Side-chain replacements in a nanobody against a bacterial KTSC domain-containing protein

Target, a KTSC domain-containing protein: MRRKPVKSSVVRSIGYDPESKTMELEFSDGSLYEYYSVPAAIHRRLMEADSIGGFLNRFVVPGYKSRKI

Starting nanobody (VHH): QVQLVESGGGLVQAGGSLRLSCAASGNISSIMRVGWYRQTPGSQRELVATIIYVGDGSAGNTNYVDSVKGRFTISGDNAKNTVYLQMSSLKPEDTAVYYCNLAQVDDYSPSFYDYWGQGTQVTVSS

The site on the target combined helices and loops. It offered nonpolar surface at Pro39, Ile42, Phe55, Phe59, Pro62 and Tyr64, along with the charges of Arg45, Asp50 and Arg58. In the starting design, the binder's CDR3 lay across target residues from Arg45 to Phe59, CDR1 touched the same helices, and CDR2 and the adjoining framework met the target stretch from Pro62 to Tyr64. Residues are numbered sequentially along each chain, not by an antibody scheme.

All structures and effects on binding were computed, and none was tested by experiment. Each step was made on the best design so far, called the current lead, and compared with it.

1. R33W/D106E was far inferior to the starting design by the score. In CDR1, Arg33 had rested against target Phe59 and hydrogen-bonded to the backbone of target Arg58, while the backbone of Asp106 in CDR3 had bonded to target Arg45. The variant could not be placed reliably on the target. A rigid indole may have fitted poorly where a flexible arginine had lain, but the two replacements were not separated.

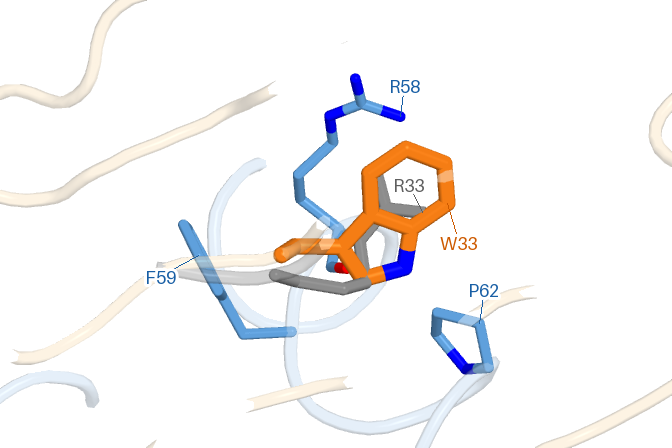
R33W near target Arg58, Phe59 and Pro62, with the old side chain in gray, the new one in orange and target residues in blue. In every panel, a dashed line is a polar contact in that particular model; only those that persist from model to model count as bonds in the text.

2. D107E/F112W also proved inferior, and the starting design remained the current lead. Binder position 107 only grazed target Arg45 with either acid. Phe112, further along CDR3, had lain against target Ala49, Ser51, Gly54, Phe55, Arg58 and Phe59, and tryptophan kept all of these except Ala49. Binder Ile31 also lost its packing on target Arg45, as did binder Ala103 on target Arg58, which suggested that the larger ring shifted the surrounding interface.

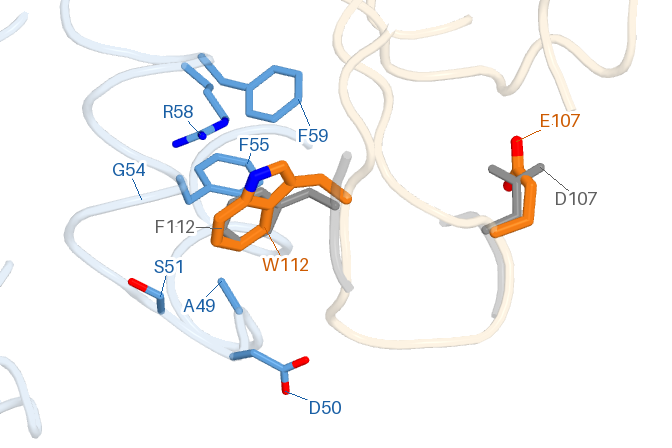
F112W and D107E with target Ala49, Asp50, Ser51, Gly54, Phe55, Arg58 and Phe59.

3. R33L/S58D was superior by the score and became the current lead. Binder Leu33 gave up the arginine's hydrogen bond but lay against both Phe59 and Pro62 of the target, a nonpolar surface suited to an aliphatic side chain. Binder Ile31 gained contact with target Ile42, binder Ile52 reached target Phe59, and the backbone of binder Thr62 bonded to target Lys65, although binder Phe112 drew away from target Arg58 in this model. Position 58 in CDR2 made no lasting contact as serine or aspartate. Leucine was therefore the likelier contributor, though it was not tested alone.

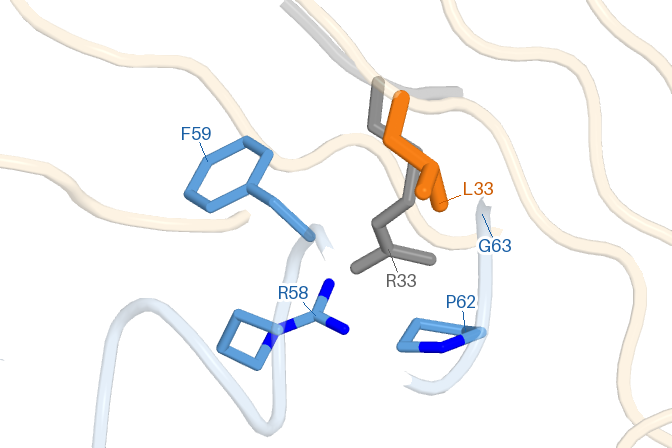
R33L beside target Arg58, Phe59, Pro62 and Gly63.

4. The single replacement M32F gave a superior design and was carried forward. Neither methionine nor phenylalanine at this CDR1 position engaged the target steadily, and the neighboring binder Ile31 lost its packing on target Ile42 and Arg45. The contacts did not explain the gain, although an effect on the shape of the loop was possible.

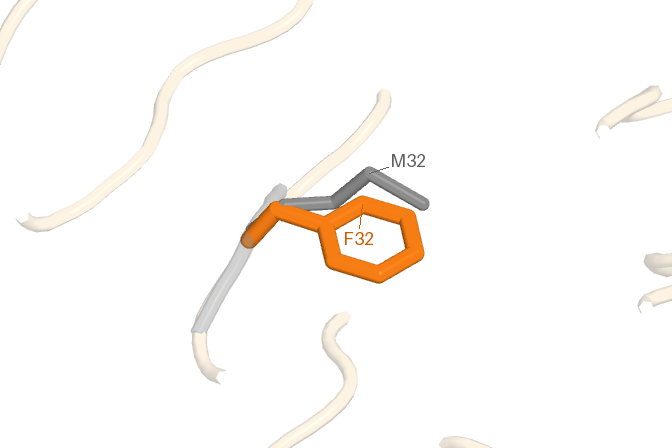
M32F, with no target residue close enough to be drawn.

5. By the score, T50F/V54M/D107Q was far inferior to the current lead. In CDR2, Thr50 had both touched target Pro62 and hydrogen-bonded to its backbone, and Val54 had sat against target Pro39 and Ile42. Binder Asp107 had scarcely reached target Arg45. No dependable model of the new complex emerged. Phenylalanine lacks the threonine hydroxyl, and both CDR2 replacements added bulk at existing contacts, so either could have been responsible.

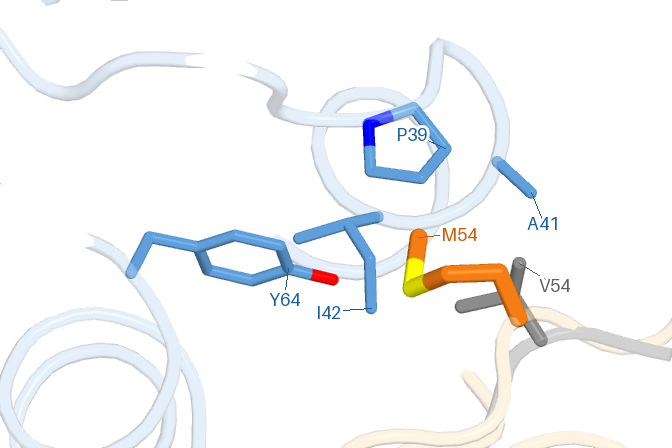
V54M with target Pro39, Ala41, Ile42 and Tyr64, the variant laid onto the earlier design's pose.

6. I52L/P110E/F112L was likewise far inferior. Binder Ile52 had contacted target Phe59, Gly63 and Tyr64, and binder Phe112 had covered target Gly54, Phe55, Arg58 and Phe59. Binder Pro110 had leaned on target Ala49 and Asp50, sharing a main-chain hydrogen bond with the latter. The variant's position on the target was uncertain. A glutamate near target Asp50 may have been repelled, and the leucines changed the shape of well-seated side chains, but no single cause could be assigned.

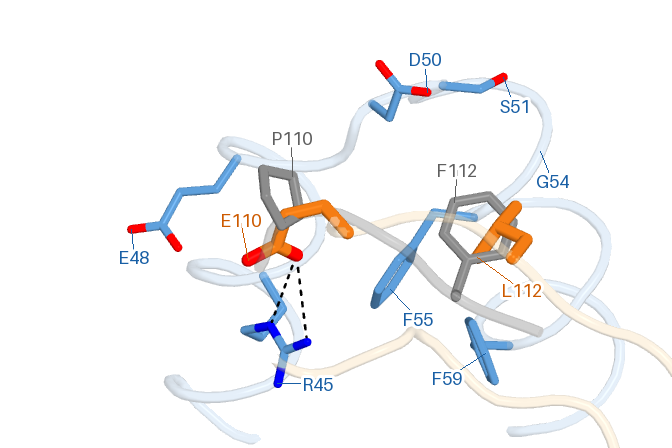
F112L and P110E among target Arg45, Glu48, Asp50, Ser51, Gly54, Phe55 and Phe59.

7. The pair I31F/F112Y was inferior by a wide margin. Binder Ile31 had only brushed target Ala41, Ile42 and Arg45, whereas phenylalanine pressed against them and extended to target Phe55 and Phe59. Binder Tyr112 kept the partners of the old ring. However, the backbone hydrogen bonds from binder Ser109 to target Arg45 and from binder Pro110 to target Asp50 disappeared, binder Val105 left target Phe55, and binder Lys69 came near the like charge of target Lys65. The added bulk may have won nonpolar contact at the cost of unseating CDR3.

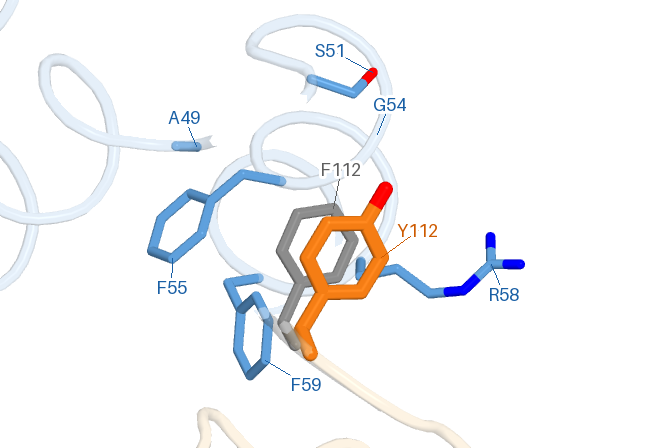
F112Y against target Ala49, Ser51, Gly54, Phe55, Arg58 and Phe59.

8. V54A/P110S/D114R was superior by the score, and all three replacements passed into the current lead. Binder Ala54 still reached target Pro39 and Ile42, so a methyl group sufficed for that contact. Binder Ser110 touched target Asp50 and hydrogen-bonded to its backbone, and binder Ile31 settled back onto target Ile42 and Arg45. Binder Asp114 had formed a salt bridge with target Arg58, whereas Arg114 found no steady partner. Also lost were the packing of binder Leu47 on target Pro62, that of binder Val105 on target Phe55, and the hydrogen bond from binder Ser111 to target Asp50. The salt bridge was evidently dispensable in this combination, but the contacts did not reveal the source of the gain.

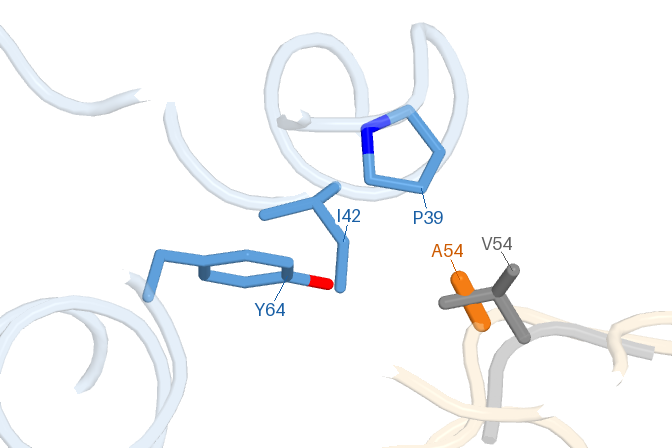
V54A next to target Pro39, Ile42 and Tyr64.

9. L33F/D106S/S110G came out far inferior to the new lead. The replacements altered binder Leu33, which had lain on target Phe59 and Pro62, and two CDR3 residues that had hydrogen-bonded to target Arg45 and Asp50. The modeling settled on no trustworthy arrangement. A ring at binder position 33 may have been too bulky, and glycine may have loosened CDR3.

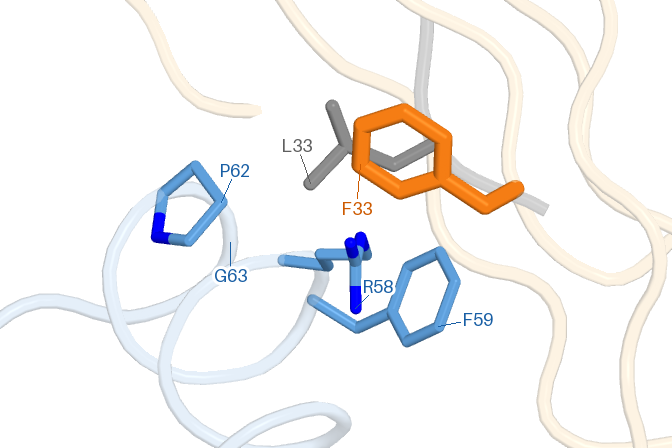
L33F with target Arg58, Phe59, Pro62 and Gly63.

10. L33Y alone was enough to make the design far inferior by the score. With tyrosine in place of the leucine that had met target Phe59 and Pro62, the binder could no longer be positioned with confidence. This step isolated the position and agreed with the variants that carried tryptophan or phenylalanine there. The space probably accepted a compact or flexible side chain but not a rigid aromatic ring.

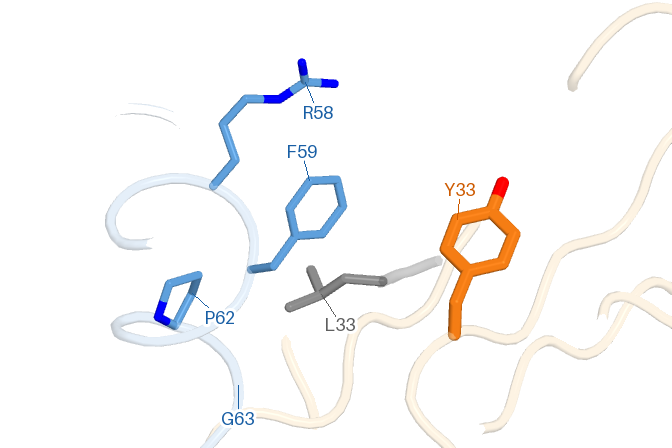
L33Y with target Arg58, Phe59, Pro62 and Gly63.

11. L33R/V105P/F112Y also yielded a far inferior design. Binder Val105 had spanned target Arg45 and Phe59, and binder Leu33 and Phe112 had shared that same phenylalanine. The new complex was too uncertain for its contacts to be read. Arginine at binder position 33 had allowed a defined interface in the starting design, so the reversion alone seemed an incomplete explanation. Proline may have distorted the CDR3 backbone, and binder Tyr112 had already appeared in the far inferior variant of step 7.

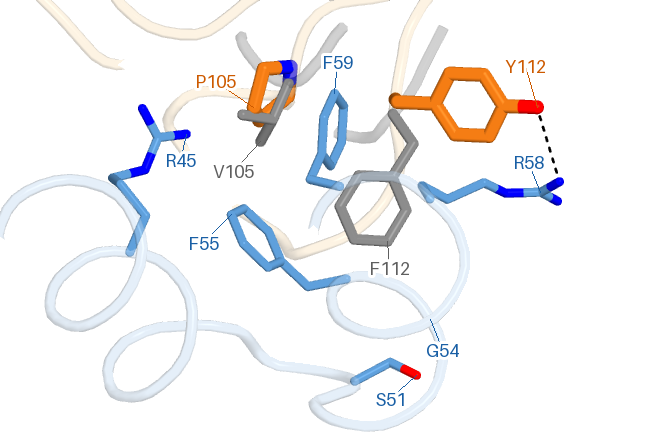
F112Y and V105P near target Arg45, Ser51, Gly54, Phe55, Arg58 and Phe59.

12. F112M was about level with the current lead by the score and was not adopted. Methionine covered target Gly54, Phe55, Arg58 and Phe59, just as phenylalanine had. Binder Val105 regained target Phe55, while binder Ser110 lost its bond to the backbone of target Asp50. This patch apparently needed nonpolar coverage more than an aromatic ring as such.

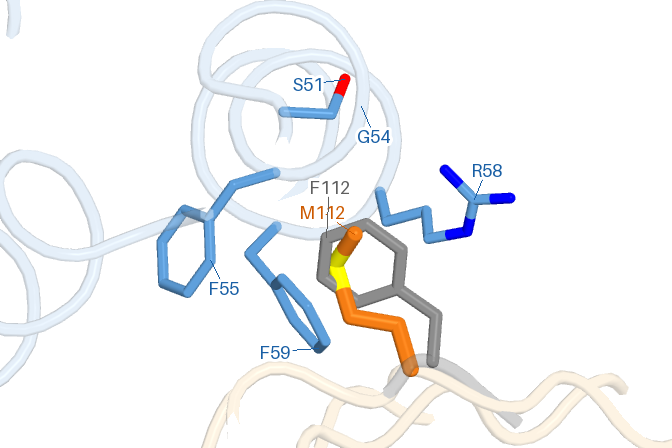
F112M against target Ser51, Gly54, Phe55, Arg58 and Phe59.

13. With I31L/Q104V/S110K, the design was far inferior. Binder Leu31 kept target Ile42 and Arg45 and added target Phe55 and Phe59, while binder position 104 remained at the fringe of target Phe59. Binder Lys110 hardly met target Asp50 despite their opposite charges, and the serine's hydrogen bond was gone. Target Arg45 gained a salt bridge with binder Asp107 but lost the packing of binder Val105 and the backbone bond of binder Asp106. The bond between binder Thr62 and target Lys65 also broke. As in step 7, a longer reach from binder position 31 coincided with lost backbone hydrogen bonds, which the new contacts seemed unable to offset.

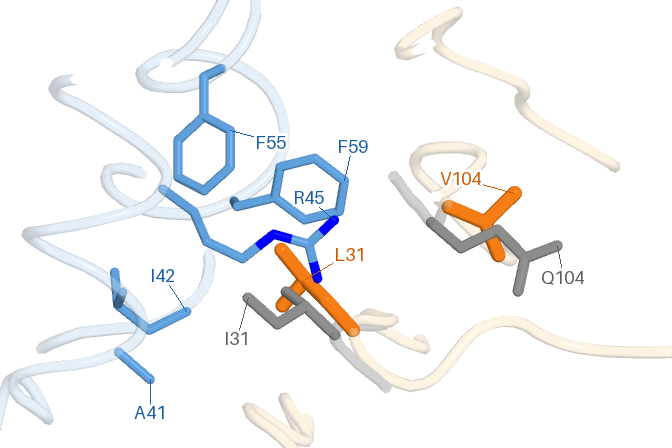
I31L and Q104V with target Ala41, Ile42, Arg45, Phe55 and Phe59.

14. I31M/D106E was inferior by the score. Binder Met31 added target Ala41 to the isoleucine's contacts, and binder Glu106 preserved the backbone bond to target Arg45. Binder Leu47 and Val105 recovered target Pro62 and Phe55, respectively. Binder Ser110 stopped packing on target Asp50, and its hydrogen bond moved from that residue's backbone to its side chain. That shift may have been costly, but the contacts otherwise gave little reason for the decline.

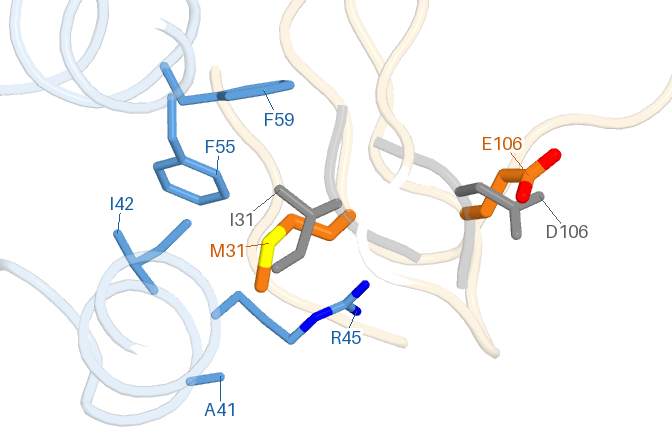
I31M and D106E with target Ala41, Ile42, Arg45, Phe55 and Phe59.

15. The score rated L33I/V105L/S110G inferior to the current lead. Binder Ile33 retained target Phe59 and Pro62, but binder Leu105 exchanged target Arg45 for Phe55, and binder Gly110 no longer held target Asp50. The backbones of binder Asp106 and Ser109 both lost their bonds to target Arg45, and binder Arg114 approached the like charge of target Arg58. Binder Ile31 newly touched target Phe59, and binder Asn63 touched target Gly63. The loosened polar attachment of CDR3 plausibly outweighed these additions.

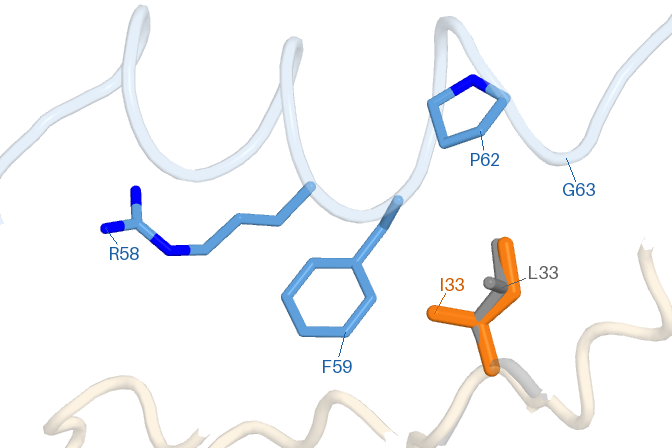
L33I beside target Arg58, Phe59, Pro62 and Gly63.

16. I52S/A103I/V105Y was far inferior, and the current lead stood. Binder Ile52 had covered target Phe59, Gly63 and Tyr64, binder Ala103 had lain just at the edge of target Arg58 and Phe59, and binder Val105 had met target Arg45 and Phe59. No reliable placement was found for the variant. Serine removed nonpolar surface from one neighbor of target Phe59, while the enlarged CDR3 side chains may have crowded it.

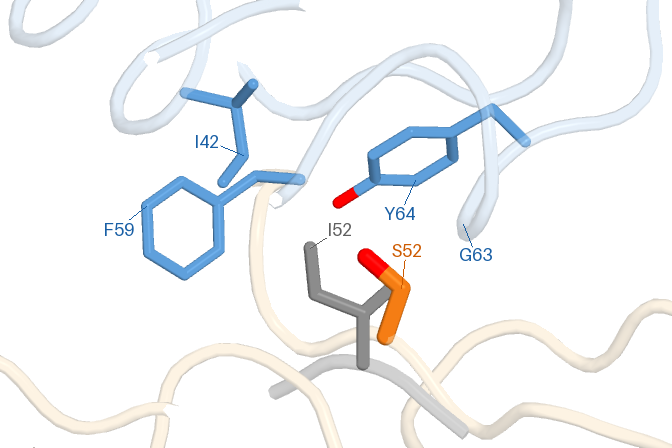
I52S with target Ile42, Phe59, Gly63 and Tyr64, the variant laid onto the earlier design's pose.

The best design overall was that of step 8, which carried M32F/R33L/V54A/S58D/P110S/D114R. It was far superior to the starting design by the score, and its interface was predicted with confidence.

Final nanobody: QVQLVESGGGLVQAGGSLRLSCAASGNISSIFLVGWYRQTPGSQRELVATIIYAGDGDAGNTNYVDSVKGRFTISGDNAKNTVYLQMSSLKPEDTAVYYCNLAQVDDYSSSFYRYWGQGTQVTVSS

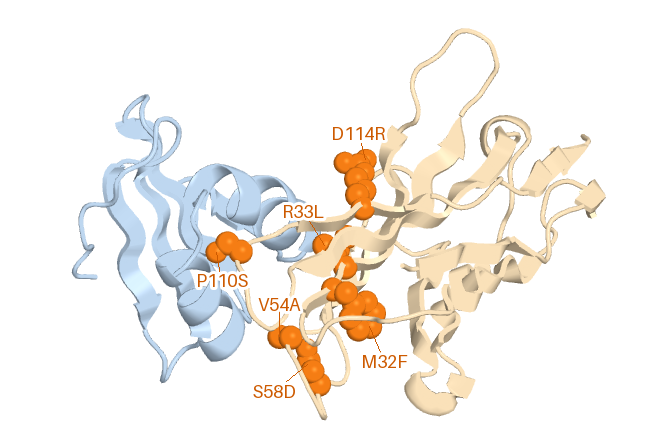
The whole final complex, with the target in pale blue, the binder in pale orange and the side chains that differ from the start as orange spheres.

The predictions favored a binder that surrounded target Phe59 with nonpolar side chains of moderate size: Leu33, Ile52, Val105 and Phe112, with methionine an about equal alternative at 112. Beside this core, binder Ile31 covered target Ile42 and Arg45, and a small Ala54 sufficed against target Pro39 and Ile42. Binder Phe32 was favored without any steady contact, whereas binder Asp58 and Arg114 arrived with other replacements and had no demonstrated benefit of their own.

The favored designs also kept hydrogen bonds involving the backbone on both sides of the core. Binder Asp106 and Ser109 held target Arg45, and binder Ser110 held target Asp50, while binder Thr50, Asn61, Thr62 and Asn63 fastened the target stretch from Pro62 to Lys65. The clearest thing to avoid was an aromatic ring at binder position 33. On the evidence of combined replacements only, the predictions also disfavored tyrosine or tryptophan at binder position 112, glycine or a charged residue at 110, and the substitutes tried for Ile31, Ile52 and Val105. Extra packing did not improve predicted binding when it came with the loss of the CDR3 backbone bonds to target Arg45.